# A minibinder on the helical face of a SLOG family protein

The surface covered by this binder is a mostly helical face of a SLOG family protein from Bacteroidales, where nonpolar and aromatic side chains lie among charged ones. The binder is a helical miniprotein of 82 residues.

Target sequence: MTKTEKQLAASFSGHRKERIIKTSDIRQIKLDIIAHITLLSAQGYKVFYNGMANGFDLMAVEAILTVKRYFKDIKLIAVIPFRKQAERYDEADKAIYRDFLKNADEVVLISDNYFKGCFFRRNDYMIKRSDKIIAYWDGELKGGTYYTARQAEQLNIEFINLYKA

Starting binder: DDDDEDEEELDEALLDFLNNGDNTEETLTALEKRARKEAKKLMKEIDDDDDDDDKMDKIFELEAIIQILKVLKAVKKAKKAQ

Modelled complex:
Amino acid sequence: MTKTEKQLAASFSGHRKERIIKTSDIRQIKLDIIAHITLLSAQGYKVFYNGMANGFDLMAVEAILTVKRYFKDIKLIAVIPFRKQAERYDEADKAIYRDFLKNADEVVLISDNYFKGCFFRRNDYMIKRSDKIIAYWDGELKGGTYYTARQAEQLNIEFINLYKA
Amino acid sequence: DDDDEDEEELDEALLDFLNNGDNTEETLTALEKRARKEAKKLMKEIDDDDDDDDKMDKIFELEAIIQILKVLKAVKKAKKAQ
Repeated sequence: MTKTEKQLAASFSGHRKERIIKTSDIRQIKLDIIAHITLLSAQGYKVFYNGMANGFDLMAVEAILTVKRYFKDIKLIAVIPFRKQAERYDEADKAIYRDFLKNADEVVLISDNYFKGCFFRRNDYMIKRSDKIIAYWDGELKGGTYYTARQAEQLNIEFINLYKA
Repeated sequence: DDDDEDEEELDEALLDFLNNGDNTEETLTALEKRARKEAKKLMKEIDDDDDDDDKMDKIFELEAIIQILKVLKAVKKAKKAQ
């Protein structure tokens, strides 16, 4: 059964690997994610949705799995826009992606094949099920994270941006 | 220890409370205890490790545990101030 439940839930939205690596302290970003996931878990958040994009999303999966060692009832739900999402990730990142999917408590597949809009459907699925969004957005007024920030405002979902200049 | 979750420390009452979304000071203290135990174990593993890359990964894992402990301490403080 579903005593599991409409629990408090959070999702993630952030920049891709290439944008983060060039200008950011990766170690500190990972620690900041861990801090926020721990705080939310201590506040009773049980469900963490993740879109598995290469960059901030995968850093957040690592953080979720780390915190899950202590808050054992929290769940990672991977939401995949299409089956071959990771096809163009480099080989090390493909291995990380596969490992993280094996450790997810649930995997939601939006589509078997790519179609125009599959990333928006993936994001929409997560946003509609989340009370908070943990983000890494440098303020650029385009792209998926910008769209997510606008949706969070319209839906009164707290948008927690970890980006620091 | 294969069951490093220390599941014996999370009895039914604690599990019920965690499932209801609230965390008491007692449950957070139990989690802190587990995190400190893991940090001590990890420090010994770092001392015994002769692979620089593996050491760096373990050092980051230790930093992650320390971050978790800082947050749990702050949450407990906030709950006491209420």

Every structure here is a model, and every gain, loss or tie is estimated by computation rather than measured. Each variant is compared with the parent sequence, the best design up to that point.

## Helices 2 and 3 across the target's face

What does p.Ala35Glu/p.Glu63Lys/p.Val71Ala do to binder helices 2 and 3? It ranks far worse, with no reliable pose. In the parent, Ala35 rests on target Tyr70, Glu63 pairs with target Arg27, and Val71 lies against target Ala35, Thr38 and Leu39. Charge reversal and lost nonpolar bulk are both plausible causes.

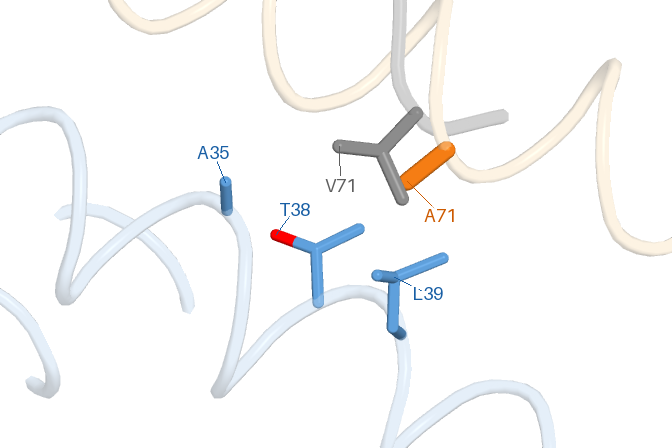
Swap p.Val71Ala beside target Ala35, Thr38 and Leu39, with the old side chain gray, the new one orange and target residues blue. Only one of the repeated predictions is pictured each time, with dashes for its possible hydrogen bonds; the discussion ignores those that don't recur across predictions.

How do aromatic rings fare in a loop and helix 3, as p.Gly21Tyr/p.Gln67Phe? Predicted binding is far weaker, and the placement is uncertain. Binder Gly21 only grazes the target, but Gln67 hydrogen-bonds to the backbone of target Leu31 and touches Ile34 and Ala35. Either rigid ring may be hard to fit.

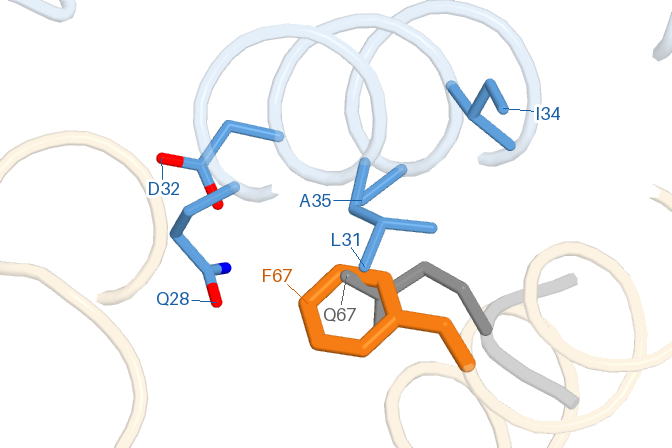
Swap p.Gln67Phe near target Leu31, Ile34 and Ala35.

What about p.Glu38Trp/p.Leu72Thr, in helices 2 and 3? This falls far behind in the prediction. The binder changes pose: Trp38 settles on target Thr38, Val67, Tyr70 and Phe71, while Thr72 gives up the leucine's hold on Thr38 and Phe71. Added contact need not help when it displaces an existing fit.

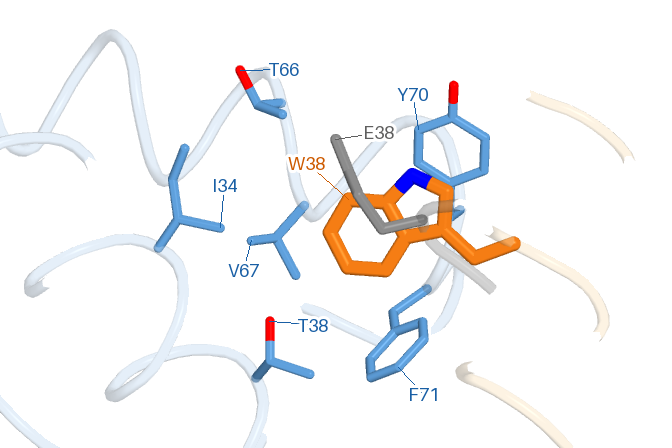
Swap p.Glu38Trp near target Thr38, Val67, Tyr70 and Phe71, with the old binder laid onto the new pose.

And p.Ala64Ser/p.Val75Tyr, both in helix 3? The pair comes out ahead in the prediction and becomes the parent sequence. Ser64 stays marginal, like the alanine. Where Val75 touches target Ala42, tyrosine also reaches Leu39 and Gln43 and hydrogen-bonds to Ala42's backbone. That reach is the likelier explanation, although binder Asn23 loses its contacts with target Ser41 and Ala42.

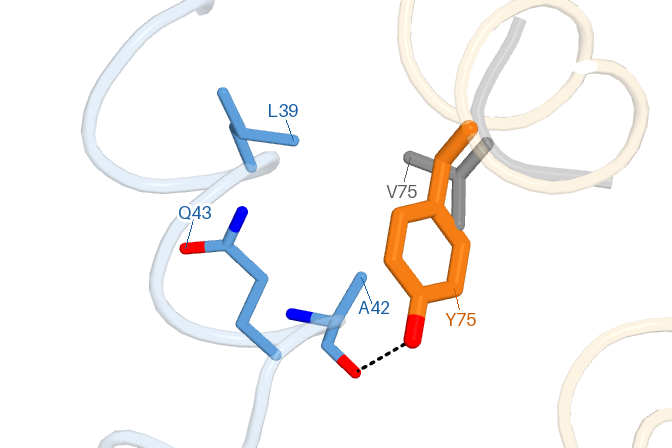
Swap p.Val75Tyr beside target Leu39, Ala42 and Gln43.

How does helix 2 respond to p.Arg34Lys/p.Ala35Gln/p.Glu38Gly? The variant ranks much worse. Lys34 loses arginine's hydrogen bond to the backbone of target Tyr70 and remains near the like-charged target Lys72. Gln35 still meets Tyr70, while Gly38 has no steady contact and may loosen the helix.

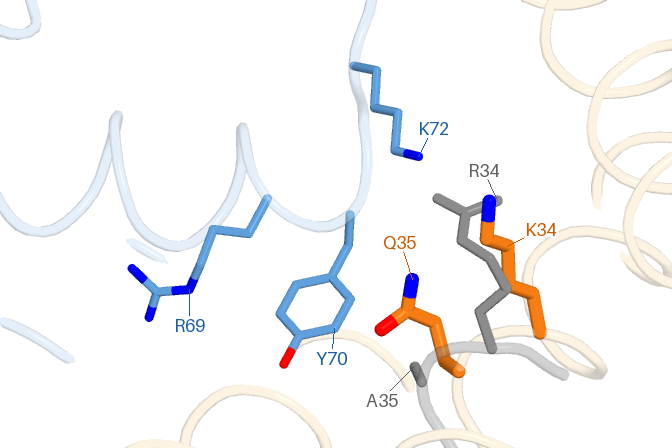
Swaps p.Arg34Lys/p.Ala35Gln near target Arg69, Tyr70 and Lys72.

What follows from p.Ala35Ser/p.Glu63Ala/p.Ile68Thr, across the same two helices? It is predicted to be very harmful, and no dependable pose emerges. Alanine cannot keep Glu63's salt bridge to target Arg27. Binder Ile68 lies among target Ile34, Thr38, Val67 and Tyr70, a largely nonpolar patch that probably suits threonine poorly.

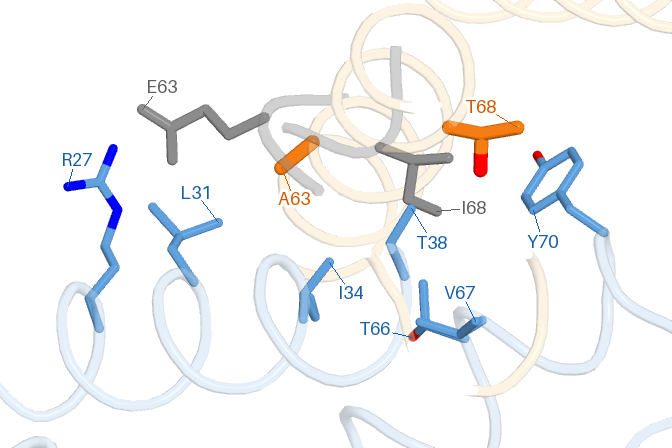
Swaps p.Glu63Ala/p.Ile68Thr near target Arg27, Ile34, Val67 and Tyr70, with the variant laid onto the earlier pose.

## The loop before helix 2 and the neighboring helices

Where does p.Phe17Gly/p.Asn23Ala/p.Glu63Gln, in the loop and helix 3, leave the design? Predicted binding is stronger, so this is the new parent sequence. Gly17 merely brushes target Gln43, but Ala23 regains the contact with target Ala42 that asparagine has lost, including a backbone-to-backbone hydrogen bond. Gln63 trades the Arg27 salt bridge for contact with target Leu31. No single swap can take the credit, but that bridge appears dispensable.

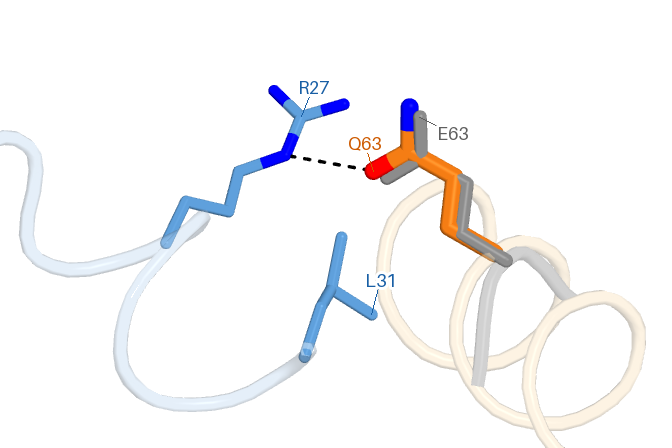
Swap p.Glu63Gln beside target Arg27 and Leu31.

What happens with p.Leu28Ile/p.Ala35Tyr/p.Tyr75Lys, in helices 2 and 3? It ranks far worse. Binder Tyr35 adds a hydrogen bond to the backbone of target Tyr70, but binder Leu31 and Arg34 stop resting on that residue. Ile28 loses a faint contact, and Lys75 only skims target Leu39 and Gln43, probably a poor substitute for a broad ring.

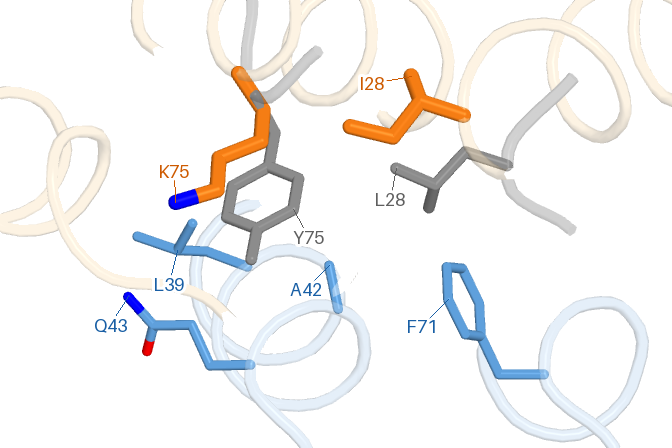
Swaps p.Leu28Ile/p.Tyr75Lys near target Leu39, Ala42, Gln43 and Phe71.

How about p.Ala23Pro/p.Gln67Asp, in the loop and helix 3? Predicted binding is much weaker, without a trustworthy pose. Proline lacks an amide hydrogen and restricts the backbone, which could disrupt the pairing with target Ala42. Aspartate puts a short, charged group where glutamine lies along target Leu31, Ile34 and Ala35.

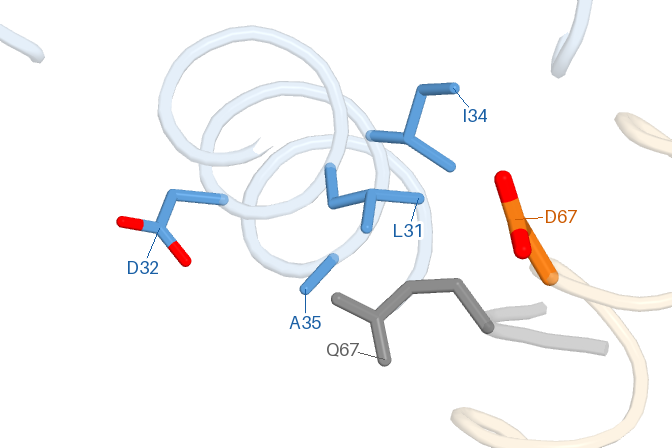
Swap p.Gln67Asp near target Leu31, Asp32, Ile34 and Ala35.

What comes of p.Asp11Tyr/p.Asp22Arg/p.Ile65Leu, at two loop sites and in helix 3? It comes out behind in the prediction. Binder position 11 stays clear of the target, position 22 moves from target Gly44 to Gln43, and Leu65 meets target Tyr70 more fully. Binder Ile68 leaves target Val67, but these contacts do not clearly explain the decline.

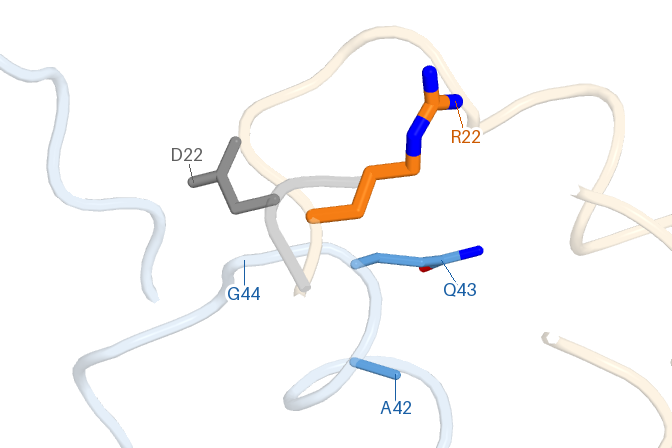
Swap p.Asp22Arg near target Ala42, Gln43 and Gly44.

Does p.Leu14Ile/p.Lys33Gln/p.Gln67Met, one swap per helix, matter? It is predicted to be harmless, with no gain. Ile14 loses leucine's contact with target Leu39, and binder position 33 remains uninvolved. Met67 gives up the hydrogen bond to target Leu31 but keeps Ile34 and Ala35, suggesting that a long, flexible, uncharged chain suffices.

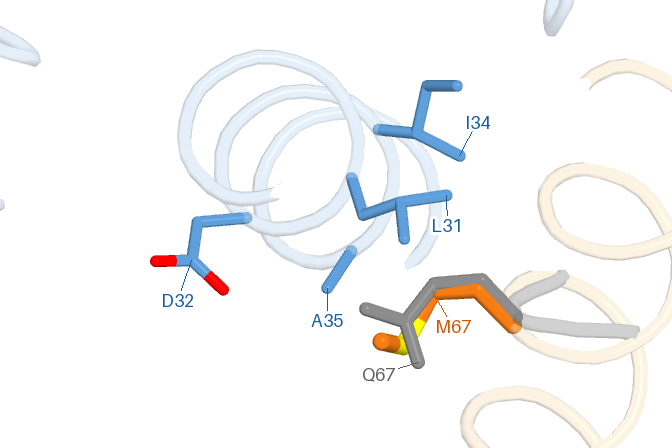
Swap p.Gln67Met beside target Leu31, Ile34 and Ala35.

And the loop swaps p.Asp11Gln/p.Asp22Pro? The ranking is about level. Binder position 11 again makes no steady contact, and Pro22 shifts from target Gly44 to Gln43. Arg22 makes the same shift, so that move is unlikely to explain the arginine variant's decline.

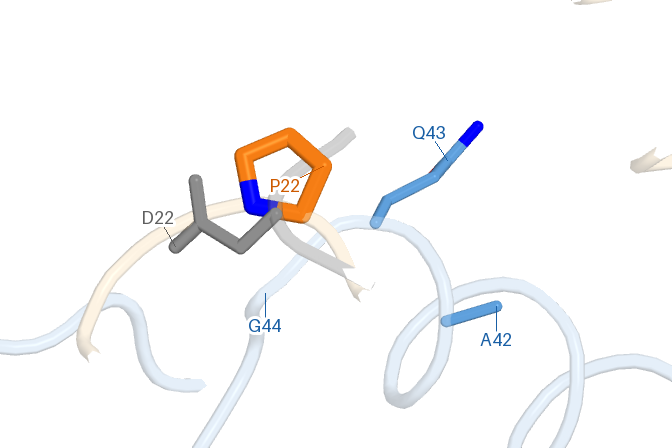
Swap p.Asp22Pro near target Ala42, Gln43 and Gly44.

## The edges of the interface and target Arg69 and Tyr70

What is the effect of p.Thr24Ser/p.Ala78Glu, in the loop and late in helix 3? Predicted binding hardly changes. Neither position steadily touches the target before or after. Binder Ile68 again leaves target Val67, apparently at little cost.

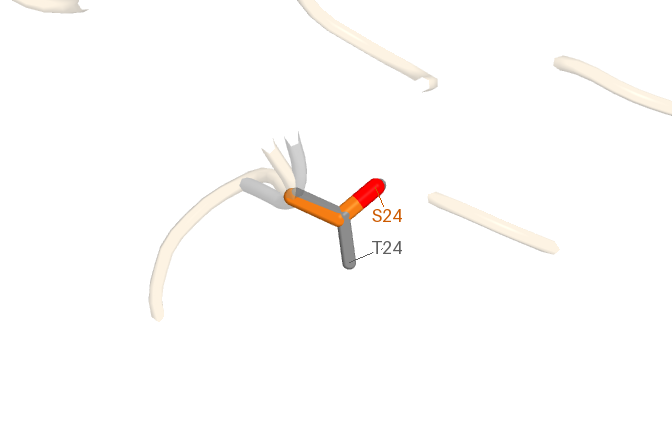
Swap p.Thr24Ser, with no target residue close enough to draw.

What about p.Glu8Ala/p.Glu38Gln, near the amino terminus and in helix 2? This ties with the parent sequence in the prediction. Binder position 8 stays out of contact. Gln38 forfeits the parent's salt bridge to target Arg69, though new contacts, including binder Leu28 on target Phe71, may compensate.

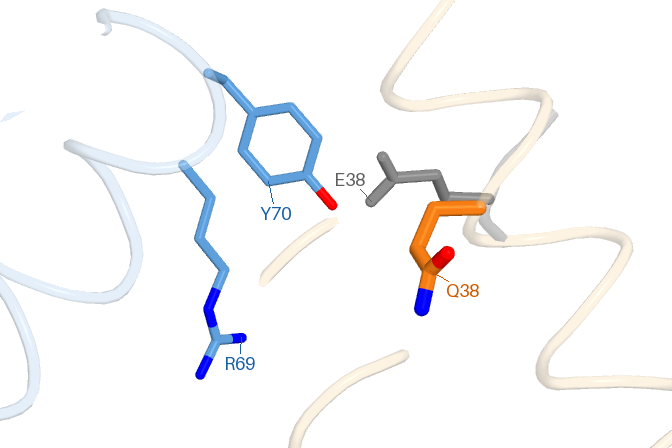
Swap p.Glu38Gln near target Arg69 and Tyr70.

How does p.Asp22Pro/p.Arg34Tyr, in the loop and helix 2, compare? It ranks about the same. Since Pro22 is tolerated in another variant, Tyr34 looks neutral too. It keeps contact with target Tyr70 and drops arginine's hydrogen bond to the Arg69 backbone, a loss perhaps offset by removing a positive charge near target Lys72.

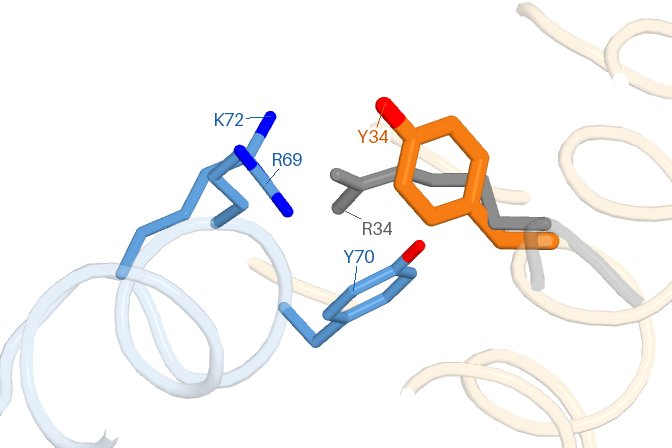
Swap p.Arg34Tyr beside target Arg69, Tyr70 and Lys72.

What does p.Ala35Tyr/p.Glu38Lys/p.Val71Gln bring to helices 2 and 3? It is predicted to be very harmful. The pose shifts, and none of the new side chains holds the target. Lysine would be expected to repel target Arg69, and glutamine brings a polar group to valine's seat on target Ala35, Thr38 and Leu39.

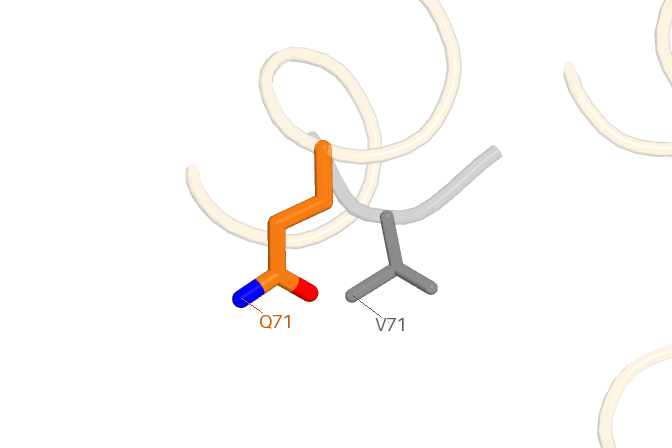
Swap p.Val71Gln, with the old binder laid onto the new pose and no target residue near enough to draw.

And p.Leu28Gln/p.Glu38Ile/p.Glu61Tyr, in the same helices? The variant lands far behind in the prediction. Both glutamates lose their salt bridges to target Arg69, although Tyr61 still lies against it and hydrogen-bonds to it. Gln28 has no steady contact, and binder Ala23 separates from target Ala42. Leaving Arg69 without an acidic partner may contribute.

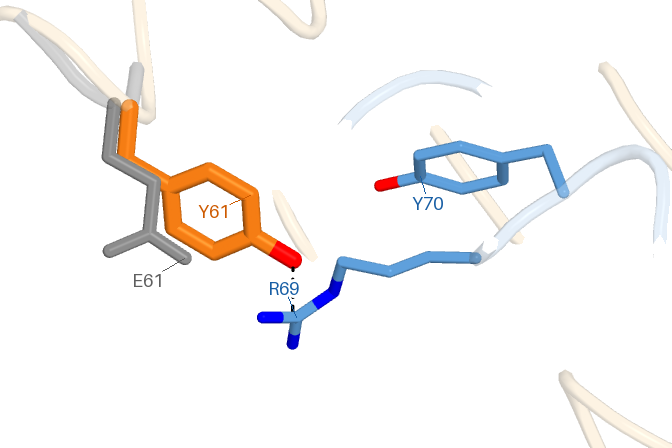
Swap p.Glu61Tyr beside target Arg69 and Tyr70.

## The interface as a whole

The best design carries p.Phe17Gly/p.Asn23Ala/p.Glu63Gln/p.Ala64Ser/p.Val75Tyr. It ranks far better than the start, and its interface is predicted with confidence.

Final binder: DDDDEDEEELDEALLDGLNNGDATEETLTALEKRARKEAKKLMKEIDDDDDDDDKMDKIFELQSIIQILKVLKAYKKAKKAQ

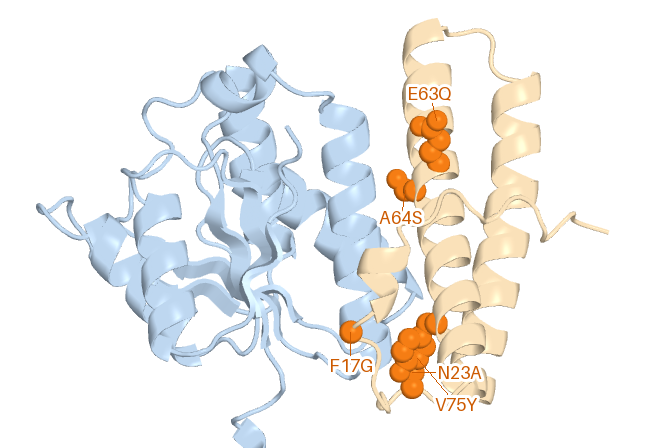
The whole final complex, with the target pale blue, the binder pale orange and side chains that differ from the start as orange spheres.

Because swaps come in groups, preferences at single positions remain inferences. The predictions favor a largely nonpolar helix 3: binder Phe60 on target Arg27, Lys30 and Leu31, then Ile68, Val71 and Leu72 across the patch formed by target Ile34, Thr38, Leu39, Tyr70 and Phe71. They favor tyrosine at binder position 75 and alanine at 23, both meeting target Ala42, along with glutamine at 63 and glutamine or methionine at 67.

Around target Tyr70, the predictions favor binder Leu31, a small Ala35, and arginine or tyrosine at 34, with an acidic partner such as Glu61 for target Arg69. They argue against smaller or more polar residues at binder positions 68, 71 and 72, replacing Ala35, proline at 23, aspartate or phenylalanine at 67, and bulky nonpolar or positive side chains at 38.